Biochemist: Which surface does this nanobody cover? Its target is a Sphingobacteriaceae transcriptional regulator with an XRE-family HTH domain.

Target: MKIVYQSTYQLIGNNIKRLRKEQGLSQEELANRCERIDRSKISDIENAKEDFMLSTLLEVCAALDQELSVVCSLPSPKATHE

Starting nanobody: EVQLVESGGGLVQPGGSLRLSCTASGMISDLYVMGWYRQAPGNQRELAATIDSFGSIKYADSVKGRFTISRDKNTVYLQMNSLKPEDTAVYYCHLWFLLPSGDYEDYWGQGTQVTVSS

Here is the predicted structure of the unmutated complex.
């Protein structure tokens, strides 16, 4: 994976981790919802260590019951700064 | 190094309009959120408007329908119409983006004064 794309992979990985935790799922439980994706692959995706195929990403989105657009979105900024 | 160059503040009568601009230089990522926060004396700095690199827009309720944020390349504009004395504040350009490390980092402009009074 080219270094110029690292931040995009990290955004996707961060979103997957956040959405998984919001649903109370372990990495293994998420992997079990997927075909041919194991826990270590989920971990590698979440930590941006995997140059995954688009079909892999789509399968993870389906397992999370999330639209691709949500997984690829930037987080909302805070309403105030204290 | 990231730099934010702000312009467009000033003094205007109630009902008037101003347009702020903010240009970001030195960005190495296409994945960011830019916009304005504002701070009146004695108050916390609060979000006014943001737009992200995907075109997603957020407004504070107090400015909806009066302010319009837009983006052209690495410059964002805030069109402020129907200005009220309550809009008087220092407006700070804000840039927020994801580093390759997975951490988020933010940058602030120097601030521009907007004053609405008769």
């Amino acid at each position: 994976m080219k270094i110029v794309y690292q931040s995009t992979y990290q955004l996707i990985g961060n979103n997957i981790k956040r959405l998984r935790k919001e649903q109370g799922l372990s990495q293994e439980e998420l992997a079990n919802r997927c075909e041919r994706i194991d826990r270590s692959k989920i971990s590698d995706i979440e930590n941006a260590k995997e140059d995954f195929m688009l079909s892999t990403l789509l399968e993870v989105c389906a397992a999370l019951d999330q639209e691709l657009s949500v997984v690829c979105s930037l987080p909302s900024p805070k309403a105030t700064h204290e | 190094e990231v730099q934010l160059v702000e312009s467009g503040g000033g003094l205007v009568q109630p009902g008037g309009s101003l347009r702020l601009s903010c240009t970001a230089s030195g960005m190495i990522s296409d994945l960011y959120v830019m916009g304005w926060y504002r701070q009146a004396p004695g108050n916390q700095r609060e979000l006014a408007a943001t737009i992200d690199s995907f075109g997603s827009i957020k407004y504070a309720d107090s400015v909806k329908g009066r302010f319009t944020i837009s983006r052209d390349k690495n410059t964002v504009y805030l069109q402020m119409n129907s200005l009220k004395p309550e809009d008087t504040a220092v407006y700070y350009c804000h840039l927020w983006f994801l580093l390759p490390s997975g951490d988020y980092e933010d940058y602030w402009g120097q601030g521009t004064q907007v004053t609405v009074s008769s």

Structural biologist: It covers an N-terminal helix and the C-terminal tail. The CDR loops meet the helix and the target's L74, P75 and P77, while the framework follows the tail through H81. Numbering is sequential along each chain. All structures and effects on binding here are computed, not measured.

Biochemist: What does W96L in CDR3 do?

Structural biologist: Computed binding goes up sharply, making this candidate the running best. Leucine keeps the tryptophan's contact with target P75 but gives up P77. Binder K58 now meets P77, and binder Y37 hydrogen-bonds to target H81, so less bulk may let the tail settle.

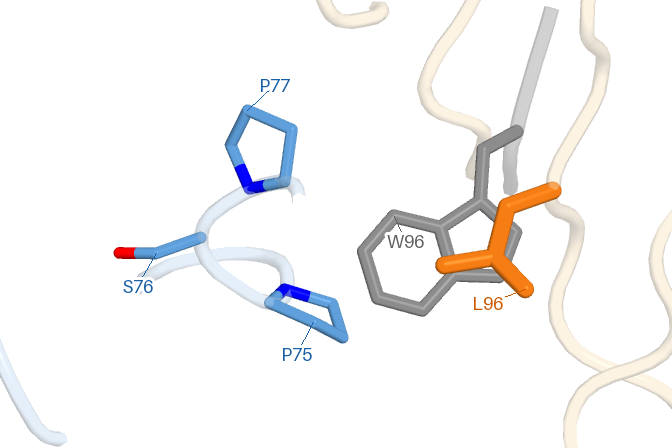
W96L beside target P75, S76 and P77, with the old side chain gray, the new orange and target residues blue. These views use one predicted model apiece and draw its polar contacts as dashes; a bond that most other predictions lack is treated as absent in the text.

Biochemist: And adding D30N in CDR1 with L99Y in CDR3?

Structural biologist: Predicted affinity increases, and both edits stay. Position 30 loses a charge but still has no stable partner, while tyrosine brushes target S7 where leucine made no lasting contact. These contacts hardly explain the gain.

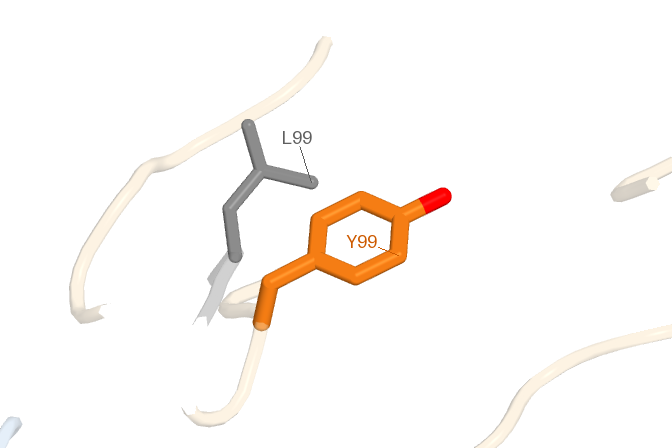
L99Y, with no target residue near enough to draw.

Biochemist: What about H94T, at the base of CDR3?

Structural biologist: The calculation strongly disfavors it, so H94 stays. Histidine grazes target H81, whereas threonine lies against P77. Binder Y37 shifts its hydrogen bond from the target's K78 backbone to P77's and stops packing against K78 and H81, suggesting a displaced tail.

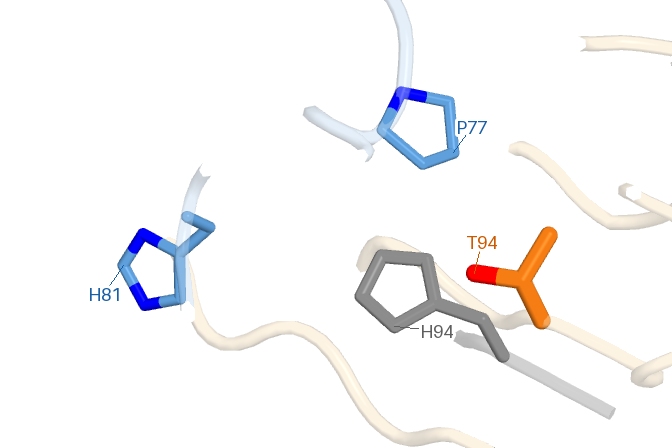
H94T with target P77 and H81.

Biochemist: T50E in CDR2 with D106E in CDR3?

Structural biologist: Computed binding goes down steeply, and the pair is dropped. Beforehand, T50 rests on target P77 and D106 skims H81; afterward, no reliable pose emerges. A charge beside the nonpolar proline may be costly, but neither edit is isolated.

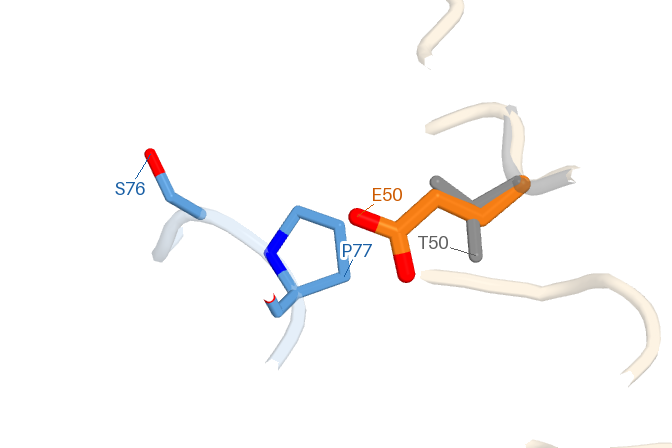
T50E overlaid on the earlier pose, by target S76 and P77.

Biochemist: How do V33L in CDR1 and Y99W fare?

Structural biologist: They are computed to be very unfavorable, so neither is kept. The longer leucine trades light contact with target L74 and P75 for P77, which binder L47 loses, possibly through crowding. Tryptophan loses tyrosine's faint touch on target S7.

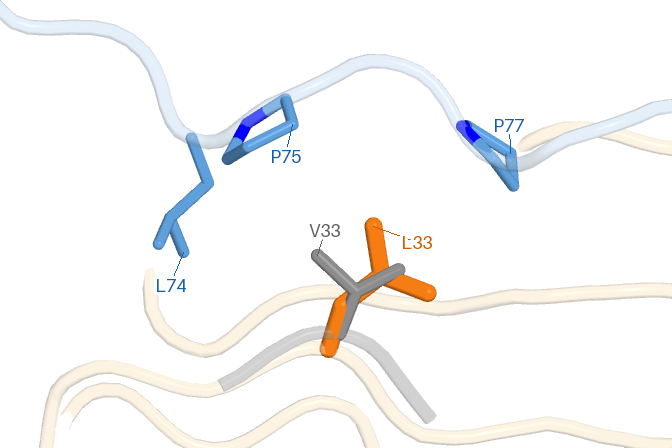
V33L with target L74, P75 and P77.

Biochemist: What about K58Q in CDR2 with Y104V in CDR3?

Structural biologist: The calculation favors this candidate, which becomes the running best. Glutamine releases target P77, and valine only brushes R18 and P75, where tyrosine pressed on P75. CDR1 gains, however: N30 hydrogen-bonds to target S7, L31 moves from S7 to Q10, and V33 meets L74. The benefit may come from this reseating.

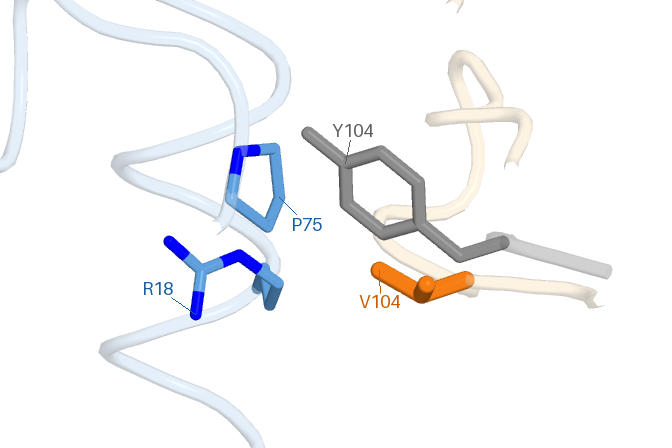
Y104V near target R18 and P75, with the old binder overlaid on the new pose.

Biochemist: And L96F with D106M?

Structural biologist: Predicted affinity decreases greatly; both are discarded. L96, by now against target P77, becomes a ring against P75, while position 106 leaves the edge of H81 for P77. Hydrogen bonds to target S7 and the K78 backbone disappear. As with tryptophan, an aromatic at 96 may be too bulky, though D106M could also be responsible.

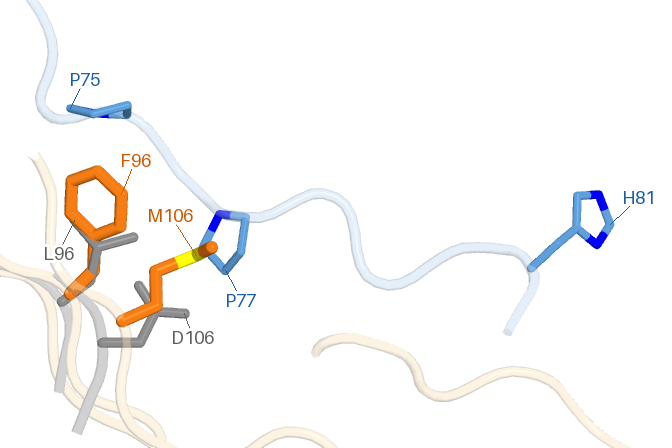
L96F and D106M with target P75, P77 and H81.

Biochemist: L98F and G102T, both in CDR3?

Structural biologist: They are heavily disfavored and left out. Phenylalanine retains leucine's contacts with target L74 and P75 but loses N14, and threonine loses glycine's light contacts with N14, K17 and R18. The loop seems to hold the helix less well.

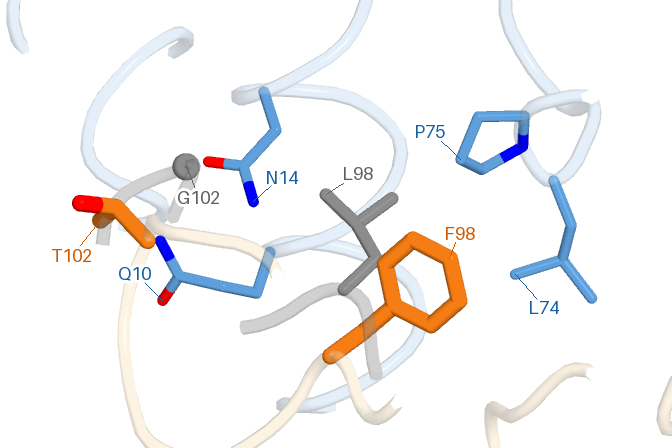
L98F and G102T near target Q10, N14, L74 and P75, with the old binder on the new pose.

Biochemist: What does Y32I do in CDR1?

Structural biologist: Computed binding goes far down, so Y32 remains. The tyrosine only grazes target L74, yet the variant cannot be placed confidently. That contact explains little; perhaps the ring supports the loop's shape.

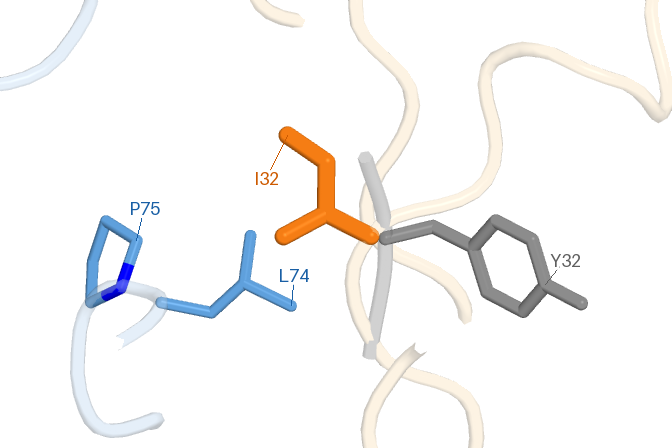
Y32I overlaid on the earlier pose, by target L74 and P75.

Biochemist: How about L98N with G102P?

Structural biologist: The pair is computed to be highly unfavorable and is set aside. Asparagine gains a backbone hydrogen bond with target N14 and keeps P75, while proline sits closer against N14 and K17 than glycine. But binder positions 98 and 33 both lose target L74, plausibly a costly loss of hydrophobic contact.

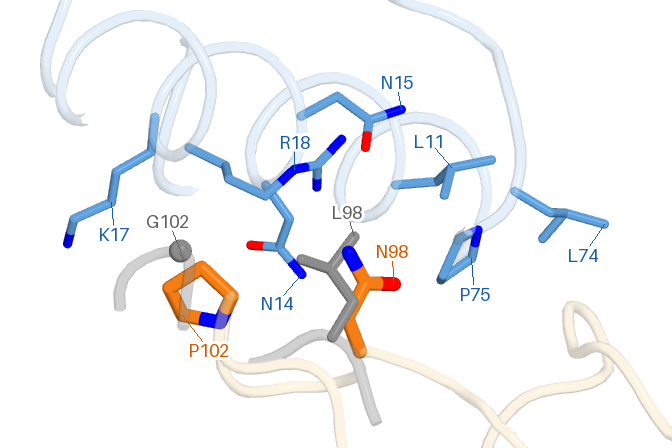
L98N and G102P with target N14, K17, L74 and P75 among the residues drawn.

Biochemist: N30G with P100I in CDR3?

Structural biologist: Predicted affinity decreases sharply, leaving the running best unchanged. Glycine loses the hydrogen bond to target S7. Proline skims target N14 and K17, whereas isoleucine reaches I3 and Q6. Both edits free the backbone, which might unsettle the loops.

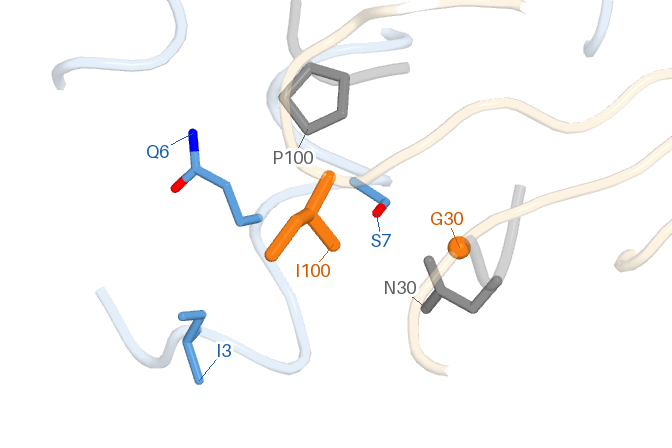
P100I and N30G near target I3, Q6 and S7, with the old binder on the new pose.

Biochemist: And L31A in CDR1 with D52V in CDR2?

Structural biologist: The calculation strongly disfavors them, and neither stays. L31 covers target Q10 and L11, and D52 lies against L74; the variant has no dependable pose. Alanine may be too short for the helix, but its effect cannot be separated from valine's.

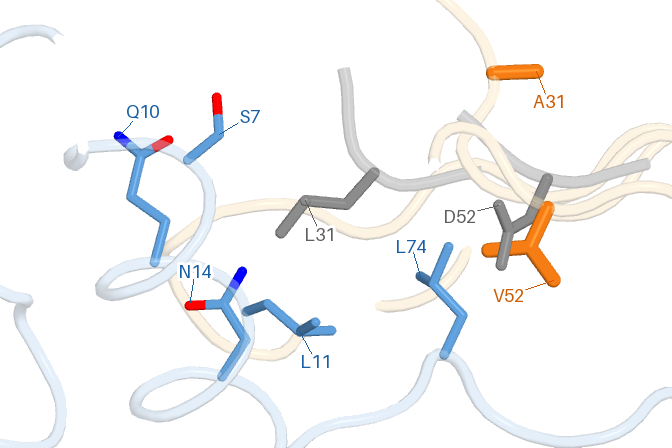
L31A and D52V overlaid on the earlier pose, by target Q10, L11 and L74.

Biochemist: What happens with L98E?

Structural biologist: Computed binding goes down steeply, so leucine stays. It bridges target N14 on the helix and L74 and P75 on the tail, while glutamate yields no convincing pose. Burying a charge there is probably expensive.

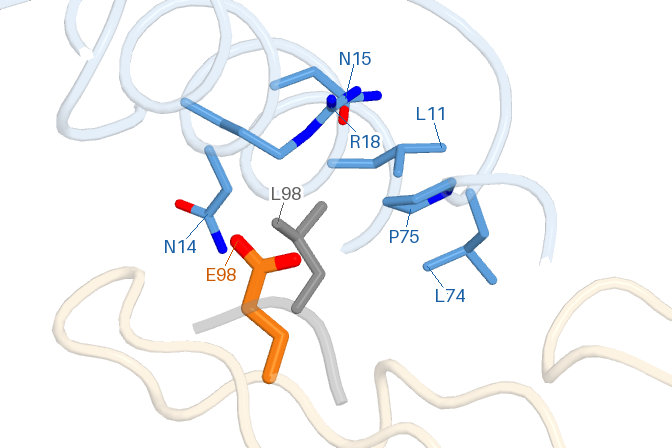
L98E overlaid on the earlier pose, by target N14, L74 and P75.

Biochemist: N30H together with D106E?

Structural biologist: This candidate is computed to be far less favorable and is dropped. The longer glutamate turns a faint contact with target H81 into a hydrogen bond, but histidine loses the bond to S7. Binder Q44 also leaves target T80, and binder Y99 loses its backbone bond with N14.

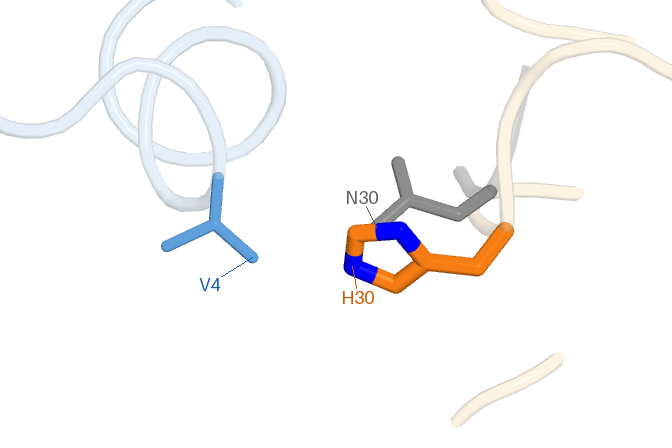
N30H near target V4, with the old binder on the new pose.

Biochemist: What about S53L in CDR2?

Structural biologist: Predicted affinity decreases greatly, and S53 is retained. Serine just reaches target L74; with leucine, the binder's placement is uncertain. There may be no room for the larger side chain.

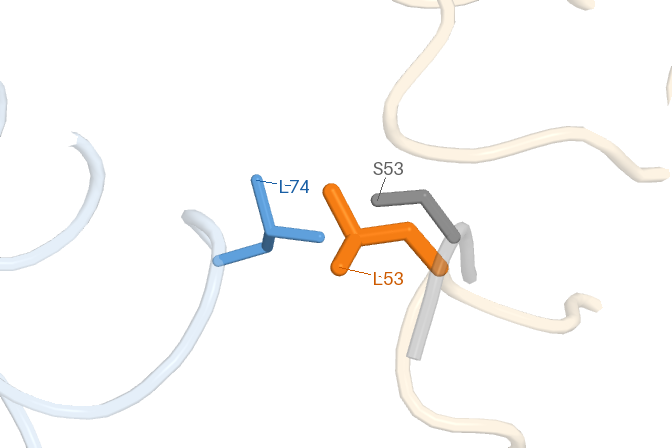
S53L overlaid on the earlier pose, by target L74.

Biochemist: T50M with D106Y?

Structural biologist: They are heavily disfavored, so neither is adopted. T50 and D106 lightly touch target P77 and H81, respectively, and the variant has no trustworthy pose. Methionine is uncharged but long like glutamate, so size may matter at 50, though both come paired with an edit at 106.

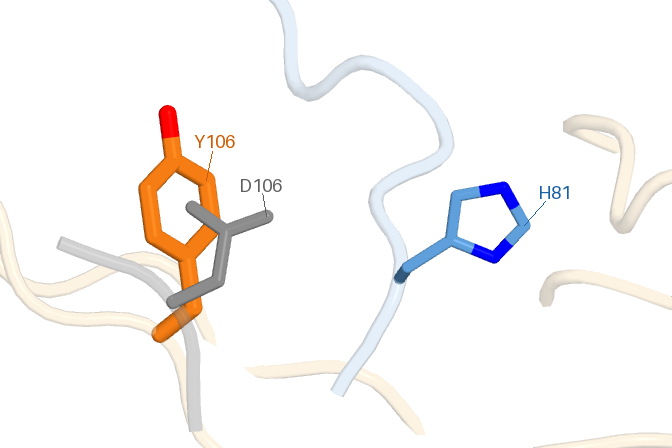
D106Y with target H81.

Biochemist: And L98N by itself?

Structural biologist: Computed binding goes down sharply, and the edit is rejected. Asparagine hydrogen-bonds to target N14 and N15 but abandons L74 and P75, and binder D103 loses its salt bridge with target K21. So L98N is unfavorable even without G102P; polar bonds apparently cannot replace leucine's packing.

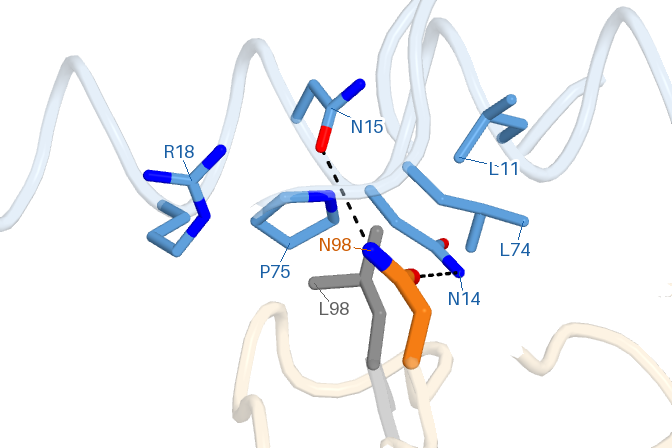
L98N with target L11, N14, N15, R18, L74 and P75.

Biochemist: Which design is best overall?

Structural biologist: The one carrying D30N, K58Q, W96L, L99Y and Y104V. Its modelled interface is confident, and its predicted affinity is far above the start's.

Final nanobody: EVQLVESGGGLVQPGGSLRLSCTASGMISNLYVMGWYRQAPGNQRELAATIDSFGSIQYADSVKGRFTISRDKNTVYLQMNSLKPEDTAVYYCHLLFLYPSGDVEDYWGQGTQVTVSS

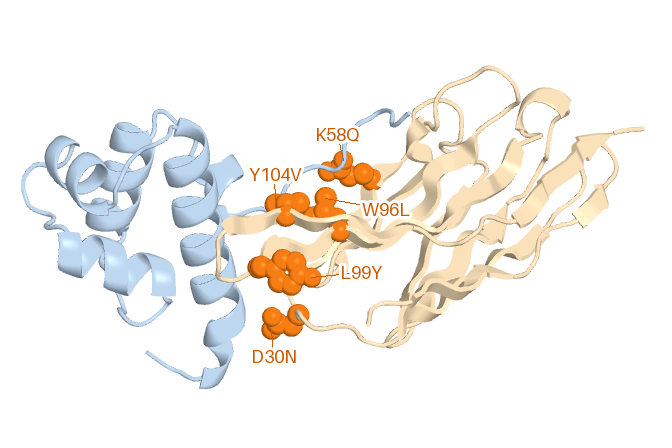
The final complex, target pale blue and binder pale orange, with side chains changed from the start as orange spheres.

Biochemist: What does this target want from a binder?

Structural biologist: The predictions favor medium-sized nonpolar side chains where helix and tail meet. The clearest cases are binder L96 against target P77 and binder L98 across N14, L74 and P75. The binder's L31, V33 and F54 extend that patch.

Around it, they favor polar anchors: binder N30 to target S7, and binder D103 to target K21. Framework Y37 and the backbones of R45 and L47 hydrogen-bond along the tail, with aromatic W108 against target H81.

They disfavor polar or charged residues at binder position 98, tryptophan at 96, and the edits Y32I, S53L and H94T, whose original residues scarcely contact the target. Longer side chains at 50 and replacements at 102 and 106 also look risky, though that evidence comes only from paired edits.